Biochemist: The target is a response regulator from Lactobacillaceae: MFPIYLLEDDSKQRANFAAIIKNTIMIHDLAMGLICETDNSQTLMNFVDQTHQGLFFLDMQIGKQKDEGLSTAMKIREQIVGAQIVFITTHDELSILTLERKVSPLDYILKDKGLDNIKQNIIEDILKVNDLLKSDEYKRENMFNYHIGTQYYSIPISEIIYLSTSKLNPHRVTLITKTKRPNLSAI

The starting nanobody, numbered sequentially along its chain, is: QVKLEESGGGLVQAGGSLRLSCAASGRTISDLAMGWFRQTPGKERELVAAINPGGTLTHYADSVKGRFTISRDNAKSTVYLQMNSLKPEDTAVYYCAANDLSTKLFYWGPGTQVTVSS

Computed backbone of the complex, before any changes:
């Protein structure tokens, strides 16, 4: 199940966005879940320490700090390189800061364009992430698995140059890849 | 495509004032977030000021609050940085930047030198 997280300090808006997310998951039968909906950036970060992926919907302003969400996004990016980050905010002046902070968000949704616009953009972003996940599943299904002793390895089939047997050691198989990998030894 | 070009840099005495301009061409800036960055040799670029497309919201670095004012004239496709009470620490190359919120693209100007002498 792919995790979705929501950080928004306004309780009414948080409930509205959470409902949009949950309804999108249900309507499209997505292998996703809204794991955290909170007004507290530290509560969100507690989940980040335990995950390697996610879609994060962040307000820029939490409490009186109008760039708290940006700071949270920086911490997420440092720990999860492939994190998908979407800002939902009234602060369209702060989009410039995402460049300085190297956040590279998936989207920047403006609250002042109305709830219908926010809803449509949330739905589109969830579906875009789902499409990326399907592409990654396809790549993983085209993997070659092998082990050397007790060490288990997996490489893309596209990385395999050849497999060969040795006349001197007929129970040994040599695996050559485009990048240097430990050779496979058959028992 | 947006092309940005800064002007108004130069040498000024500490306590003096300068006004930087950033002229945009290729499209209107009415849908772009705009900002000013600065960079000293050996340091990373830092944000100085940012302004939303409508001109109603601004953001300033703590080091320039109360001294610098960002503004925009969408009819002239121009963004300004009014710099007052200049300090030697404000010496840097100043860059204009734009962000298209719909495409997520960022655009940079080539920069203009500001030198504040003691």
């Amino acid at each position: 199940m792919f995790p979705i997280y929501l950080l928004e300090d306004d309780s009414k808006q948080r409930a509205n966005f959470a409902a949009i997310i949950k309804n999108t998951i249900m309507i499209h039968d997505l292998a996703m879940g809204l794991i955290c909906e909170t007004d507290n950036s530290q509560t969100l970060m507690n989940f980040v320490d335990q995950t390697h992926q996610g879609l994060f919907f962040l307000d820029m302003q939490i409490g009186k700090q109008k760039d708290e969400g940006l700071s949270t996004a920086m911490k997420i990016r440092e720990q999860i390189v492939g994190a998908q980050i979407v800002f939902i905010t009234t602060h369209d002046e702060l989009s410039i800061l995402t460049l300085e902070r190297k956040v590279s968000p998936l989207d920047y949704i403006l609250k002042d364009k109305g709830l219908d616009n926010i809803k449509q953009n949330i739905i589109e972003d969830i579906l875009k992430v789902n499409d990326l996940l399907k592409s990654d599943e396809y790549k993983r299904e085209n993997m070659f698995n092998y082990h050397i002793g007790t060490q288990y390895y997996s490489i893309p089939i596209s990385e395999i140059i050849y497999l060969s047997t040795s006349k001197l050691n007929p129970h040994r198989v040599t695996l050559i890849t485009k990048t240097k990998r430990p050779n496979l030894s058959a028992i | 495509q947006v092309k940005l070009e800064e002007s108004g840099g130069g040498l000024v005495q500490a306590g003096g004032s300068l006004r930087l301009s950033c002229a945009a061409s290729g499209r209107t800036i009415s849908d772009l977030a705009m900002g000013w960055f600065r960079q000293t040799p050996g340091k990373e670029r830092e944000l100085v000021a940012a302004i939303n497309p409508g001109g109603t919201l601004t953001h300033y670095a703590d080091s320039v609050k109360g001294r610098f004012t960002i503004s925009r004239d969408n009819a002239k496709s121009t963004v300004y940085l009014q710099m007052n009470s200049l300090k030697p620490e404000d010496t840097a190359v100043y860059y204009c930047a734009a962000n298209d919120l719909s495409t997520k693209l960022f655009y940079w100007g080539p920069g203009t030198q500001v030198t504040v002498s003691s």

Structural biologist: All the structures and binding effects we discuss are predicted rather than measured.

Biochemist: What does L to I at binder position 101 do?

Structural biologist: The swap is predicted to be helpful, and this mutant becomes the reference. In CDR3, leucine lies against the target's D92, Y108 and L110. Isoleucine keeps all three and adds S95, so branching nearer the backbone seems to fit this partly hydrophobic patch better.

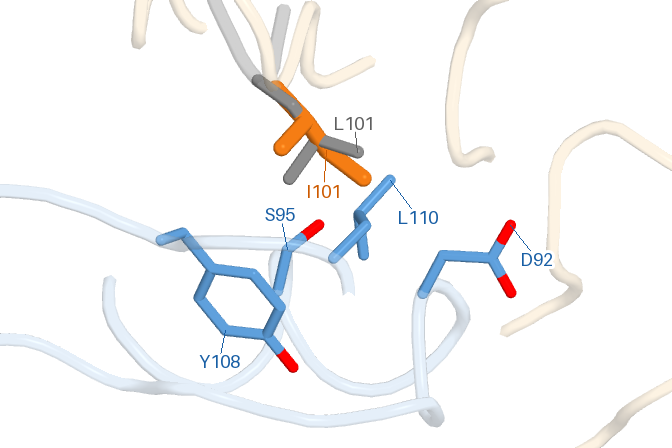
L101I beside target D92, S95, Y108 and L110, with the old side chain gray, the new one orange and target residues blue. Here and below, any dashes link polar atoms that lie close in one sampled model; the text follows the consensus of the predictions, so the two can differ.

Biochemist: How about N to W at position 52 with N to H at 99?

Structural biologist: That ranks far worse, and the reference stands. N52 in CDR2 hydrogen-bonds to the target's D92, and N99 in CDR3 to its S95. The mutant has no reliable placement, so crowding by the rings is only a guess.

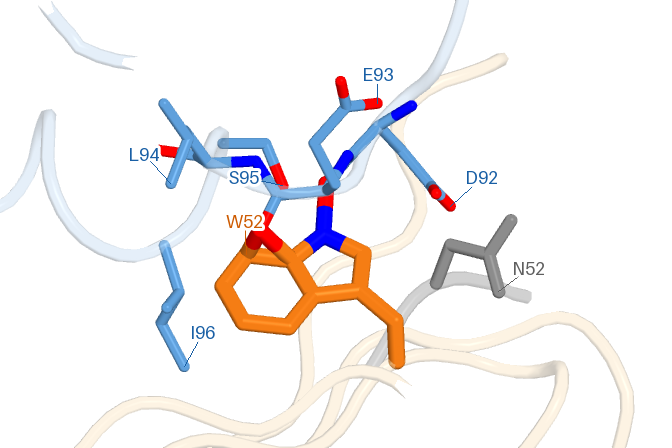
N52W with target D92, E93 and S95.

Biochemist: And H to G at position 59 with K to V at 104?

Structural biologist: By the model, it is far less likely to bind, so we drop it. H59 in CDR2 rests on target K66, L94 and L97, while K104 in CDR3 forms a salt bridge with D107. Glycine gives up the ring and valine the charge, but the complex is too uncertain to divide the blame.

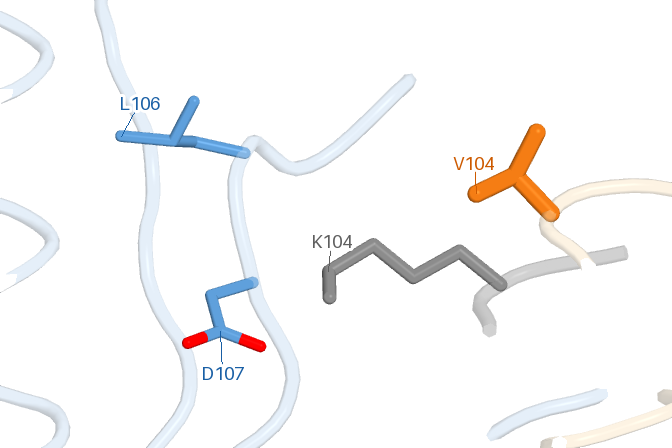
K104V laid onto the earlier pose, near target L106 and D107.

Biochemist: What about N to T at position 99 and I to T at 101?

Structural biologist: Predicted affinity decreases, and neither is kept. T99 still touches the target's S95 and I96 but lacks the hydrogen bond to S95. The smaller, polar T101 retains only Y108, losing D92, S95 and L110. The salt bridge from framework E44 to target K102 also goes.

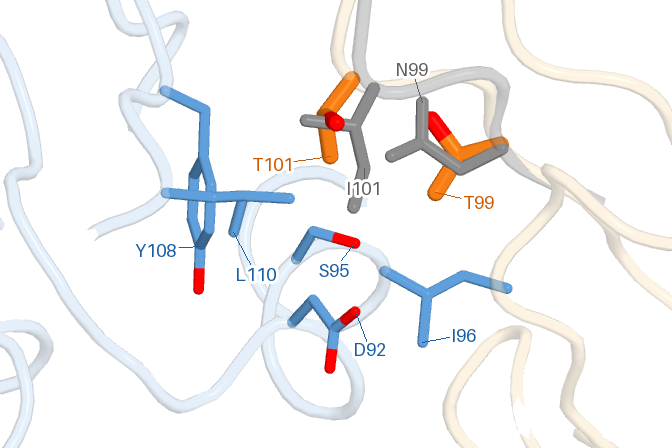
N99T and I101T with target S95, I96, Y108 and L110.

Biochemist: Next is A to T at position 50 with L to K at 57.

Structural biologist: This ranks better and becomes the reference. Both lie in CDR2. Alanine only grazes the target, whereas T50 hydrogen-bonds to its E93 backbone and meets I96. K57 keeps leucine's contact with E93, adding a salt bridge to D92 and a hydrogen bond to the T90 backbone. A positive charge plausibly suits that acidic loop, though either swap could supply the gain.

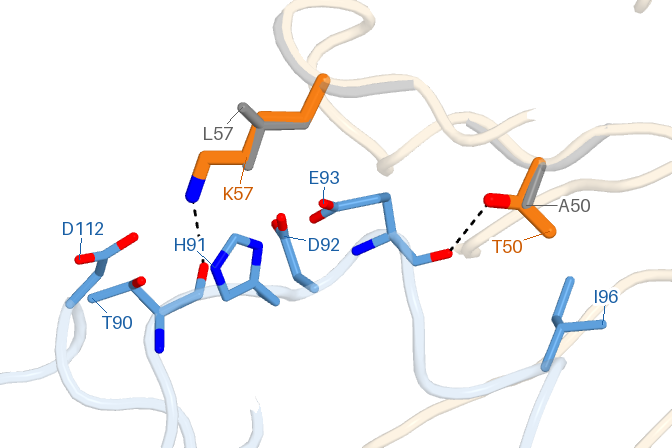
A50T and L57K near target T90, D92, E93 and I96, with the old binder laid onto the new pose.

Biochemist: What happens with A to M at position 33 and N to Q at 99?

Structural biologist: The pair is predicted to be very harmful and is set aside. A33 in CDR1 and N99 both touch the target's I96. Longer side chains might compete for that space, but no dependable structure emerges to show it.

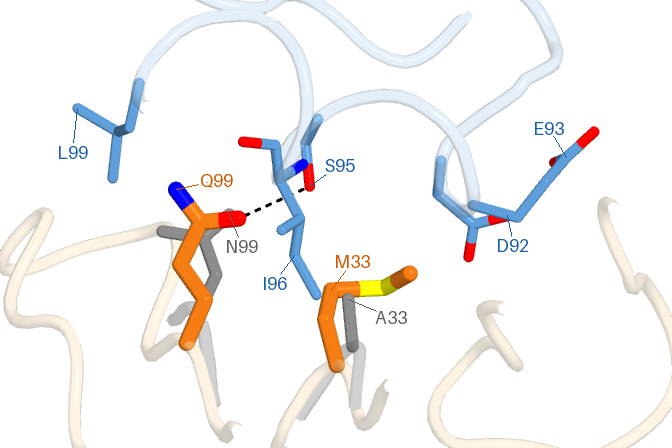
A33M and N99Q around target S95 and I96.

Biochemist: And G to R at position 35 with I to Y at 101?

Structural biologist: Predicted affinity falls sharply, leaving the reference as it is. G35 in CDR1 just brushes target I96, and I101 already reaches across to Y108 and L110. Both replacements are much larger and may not fit; the model cannot place this binder with confidence.

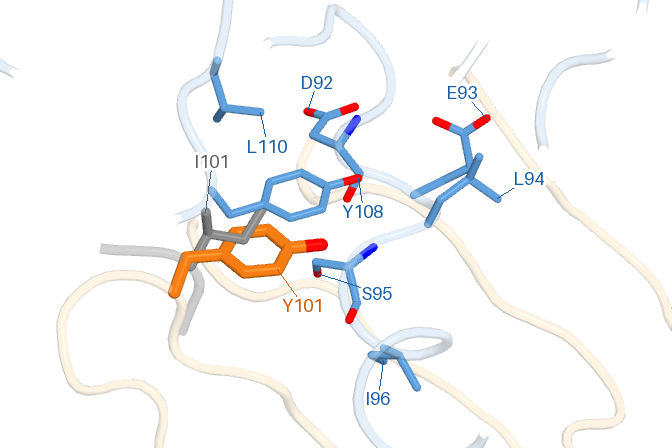
I101Y laid onto the earlier pose, near target S95, Y108 and L110.

Biochemist: What of K to R at position 57 and I to M at 101?

Structural biologist: It ranks worse, so lysine and isoleucine stay. R57 makes the same interactions with target T90, D92 and E93, and M101 touches the same residues as isoleucine. The contacts don't explain the decline.

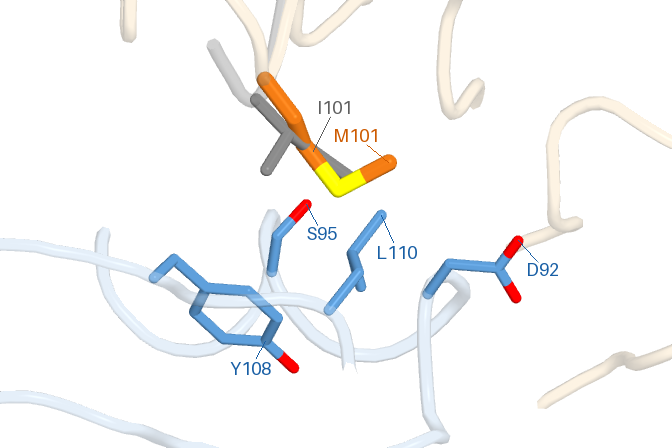
I101M with target D92, S95, Y108 and L110.

Biochemist: How does N to P at position 52 with N to K at 99 fare?

Structural biologist: The model finds binding much less likely, and we discard both. They remove the asparagines that hydrogen-bond to target D92 and S95. Proline could also distort CDR2, but with the binder's position unresolved, that is speculation.

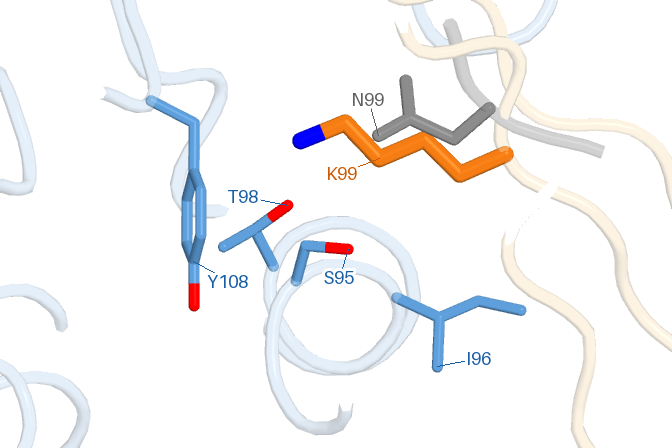
N99K near target S95, I96 and T98.

Biochemist: Now T to E at position 50 and F to L at 106?

Structural biologist: Predicted affinity increases, giving a new reference. E50 trades threonine's bond to the target's E93 backbone for hydrogen bonds to the backbone of S95, I96 and L97, plus the S95 side chain. Those residues begin a helix, whose exposed amide groups suit a carboxylate cap. In CDR3, L106 keeps phenylalanine's contact with target L99 but loses I96, which framework L47 now touches. The cap is the likelier benefit, though it isn't isolated.

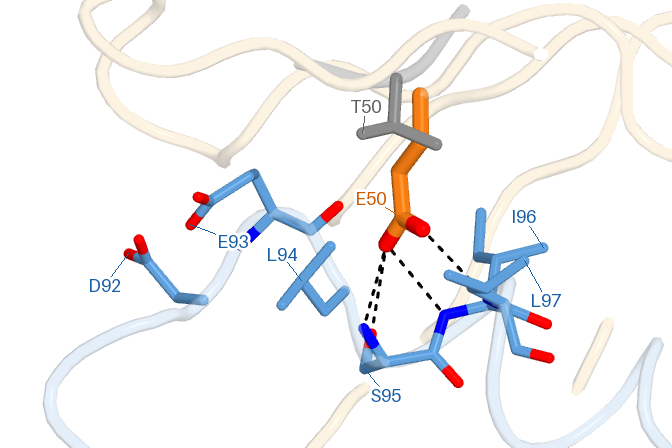
T50E with target E93, S95, I96 and L97.

Biochemist: Then E to F at position 50 with H to R at 59?

Structural biologist: That ranks far below the reference and is dropped. Phenylalanine cannot accept the hydrogen bonds that cap the target's helix, and arginine brings a charge to where H59 meets target L94 and L97. Either could matter, as the predicted arrangement is unreliable.

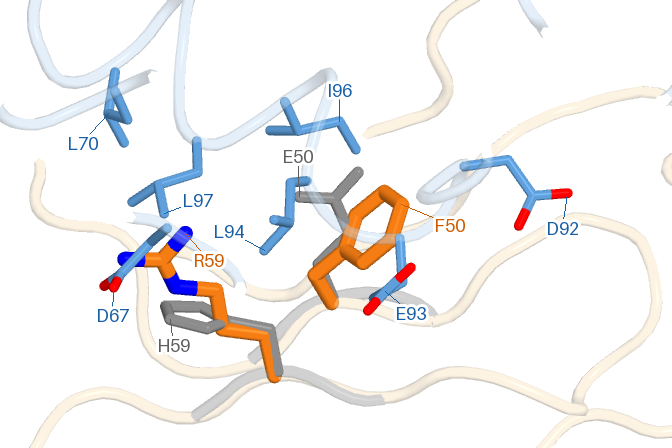
E50F and H59R laid onto the earlier pose, near target L94, I96 and L97.

Biochemist: What about P to E at position 53 and K to F at 104?

Structural biologist: These are predicted to do great harm, so neither stays. P53 in CDR2 lies against target D92, which might repel a glutamate. K104 now hydrogen-bonds to the backbone of the target's L106, as phenylalanine's ring cannot. There is no trustworthy complex to check either idea against.

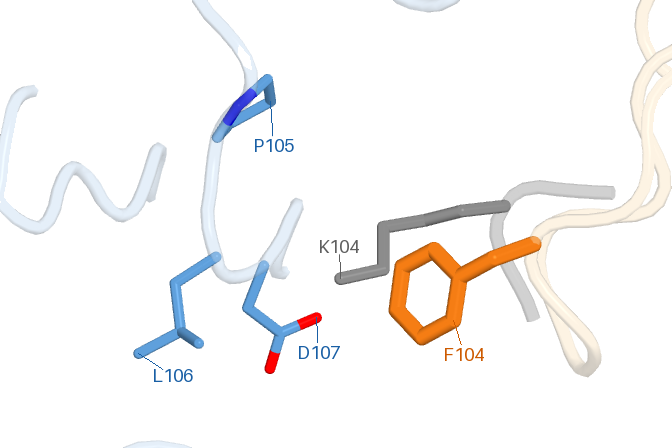
K104F laid onto the earlier pose, beside target P105, L106 and D107.

Biochemist: And P to R at position 53 with I back to L at 101?

Structural biologist: The mutant ranks worse, and the reference holds. R53 loses proline's contact with target D92 and approaches the like-charged K113, while the binder's K57 loses its salt bridge. L101 only skims target S95, Y108 and L110, consistent with the earlier preference for isoleucine.

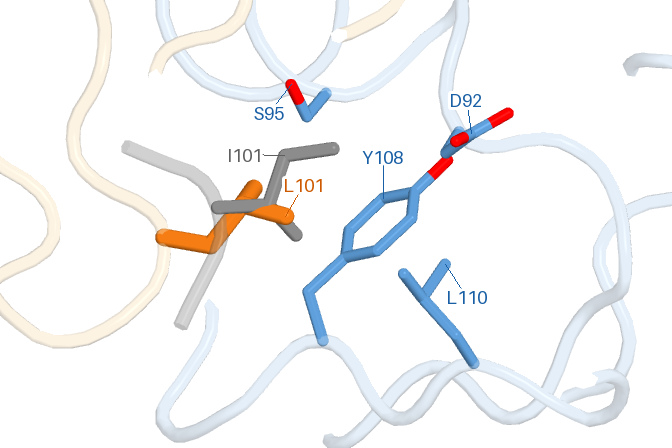
I101L with target D92, S95, Y108 and L110.

Biochemist: Suppose that same I to L at position 101 comes with E to A at 50?

Structural biologist: Predicted affinity drops steeply, and we keep neither. Alanine loses every hydrogen bond to the target's helix and hardly reaches E93. L101 holds target S95 and Y108 but not D92 or L110. The larger decline than with the previous leucine mutant suggests that the cap matters considerably.

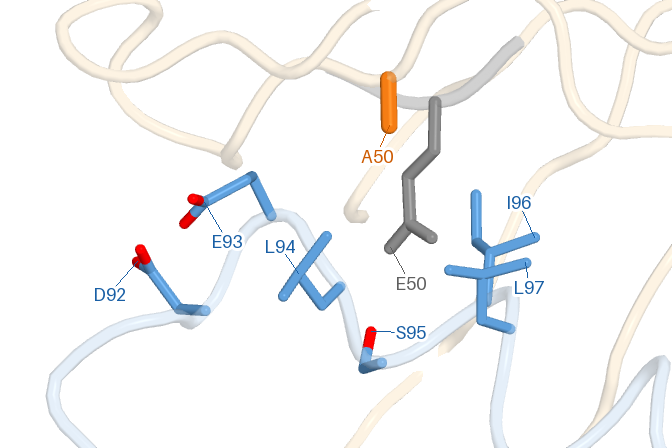
E50A with target E93, S95, I96 and L97.

Biochemist: What comes of N to G at position 52 and N to R at 99?

Structural biologist: By the model, this is more likely to bind, and it becomes the reference. G52 gives up the hydrogen bond to target D92, but the backbone of binder G54 makes one instead, although K57's salt bridge goes. R99 bonds to the target's S95 backbone, keeps I96 and reaches L99. Since the lysine mutant ranked far worse, charge alone may not suffice; arginine's hydrogen-bonding geometry or the accompanying glycine could make the difference.

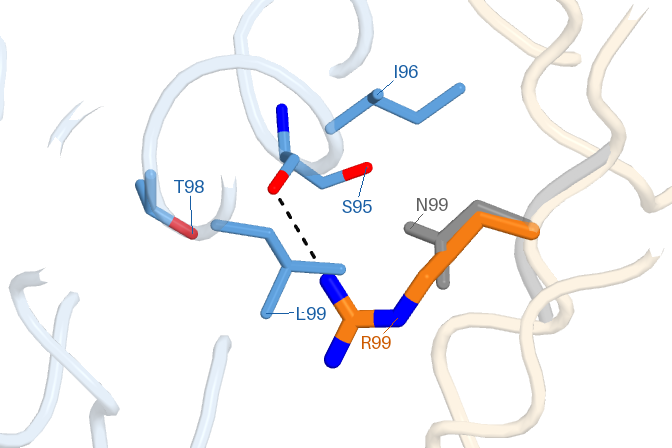
N99R along target S95, I96, T98 and L99, with the old binder laid onto the new pose.

Biochemist: How about H to Y at position 59 with K to L at 104?

Structural biologist: The pair is predicted to help and carries forward as the reference. Y59 keeps a ring against target L94 and L97. L104 exchanges a backbone hydrogen bond for contacts with target P105 and D107, and removes a positive charge near K128. Binder R99 also gains a hydrogen bond to T98 while leaving L99. Valine and phenylalanine at 104 fared poorly with other partner swaps, so I can't credit hydrophobicity alone.

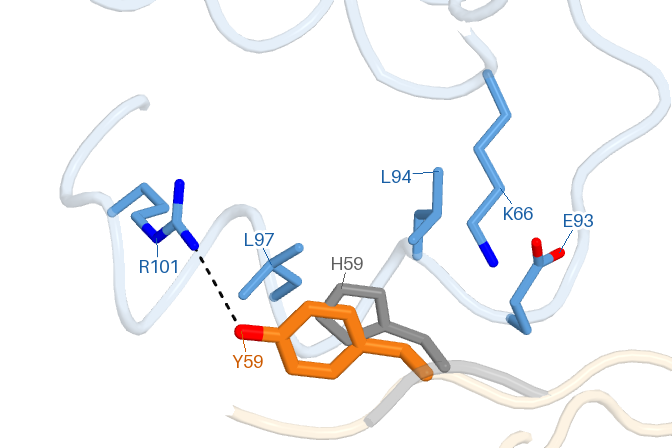
H59Y near target K66, L94 and L97.

Biochemist: And G to I at position 35 with G to L at 54?

Structural biologist: It ranks much worse, so both glycines remain. G35 sits by target I96, and G54's backbone bonds to D92. Side chains could crowd the first site or strain the loop at the second, but the model settles on no convincing orientation.

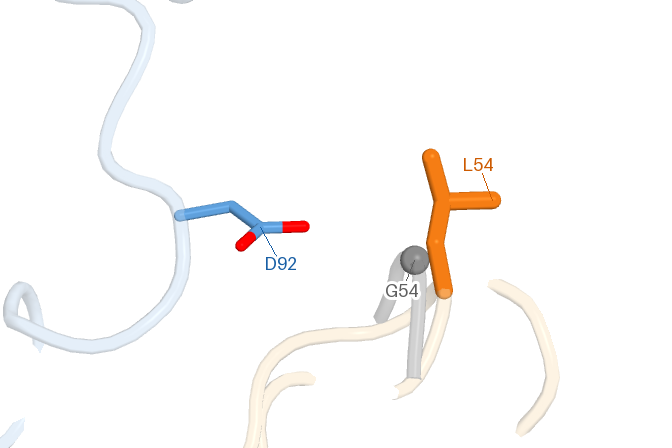
G54L laid onto the earlier pose, beside target D92.

Biochemist: What about K to L at position 57 and R to A at 99?

Structural biologist: Predicted affinity decreases greatly, and the reference is unchanged. L57 touches target D92, E93 and L94 but loses the bond to the T90 backbone. A99 keeps only I96, without arginine's bonds to S95 and T98. The binder shifts, and despite some new contacts, its framework loses the salt bridge to K102 and a backbone hydrogen bond to E100.

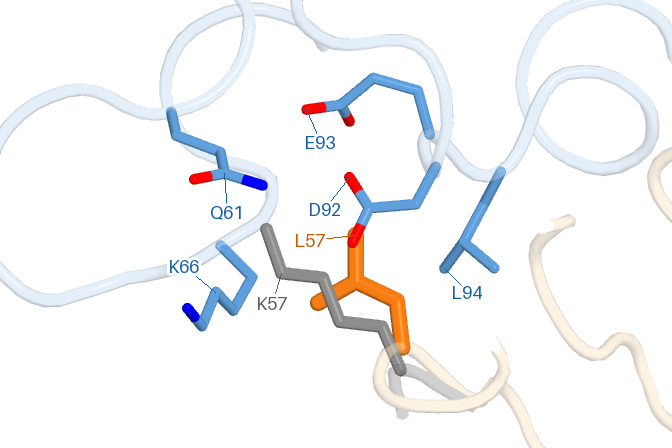
K57L near target D92, E93 and L94, with the old binder laid onto the new pose.

Biochemist: Which design comes out best overall?

Structural biologist: The mutant that adds Y59 and L104, which ranks far above the start and has a confidently predicted interface. Its sequence is: QVKLEESGGGLVQAGGSLRLSCAASGRTISDLAMGWFRQTPGKERELVAEIGPGGTKTYYADSVKGRFTISRDNAKSTVYLQMNSLKPEDTAVYYCAARDISTLLLYWGPGTQVTVSS

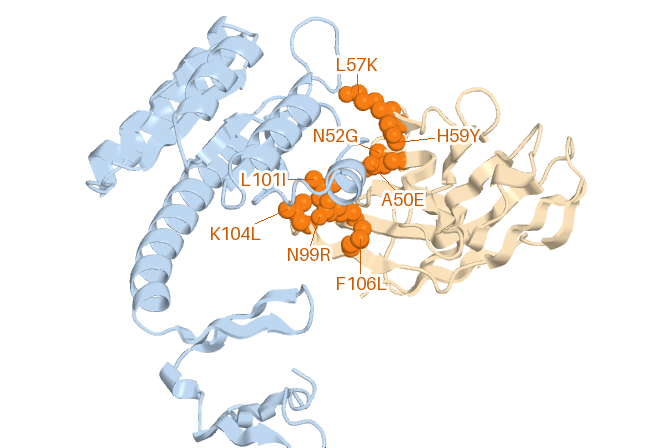
The final complex, with the target pale blue, the binder pale orange and side chains that differ from the start as orange spheres.

Biochemist: So what does this target want from a binder?

Structural biologist: The predictions favor a grip on its helix from S95 onward and the acidic loop before it. On the binder, that means glutamate at 50 to cap the helix, arginine at 99 to hydrogen-bond along it, and lysine at 57 to reach the T90 backbone. Isoleucine at 101 suits the target's Y108 and L110, a ring at 59 covers its L94 and L97, and leucines at 104 and 106 meet its P105 and L99. Framework F37, E44 and L47 hold the target's I96, E100 and K102.

The predictions also favor keeping binder positions 33 and 35 small, with glycine, proline and glycine at 52 to 54. Avoid bulk at those sites, a charge at 53, and losing the hydrogen bonds from 50 and 99. Only isoleucine at 101 is tested alone, so the other preferences are inferred from paired swaps and modelled contacts.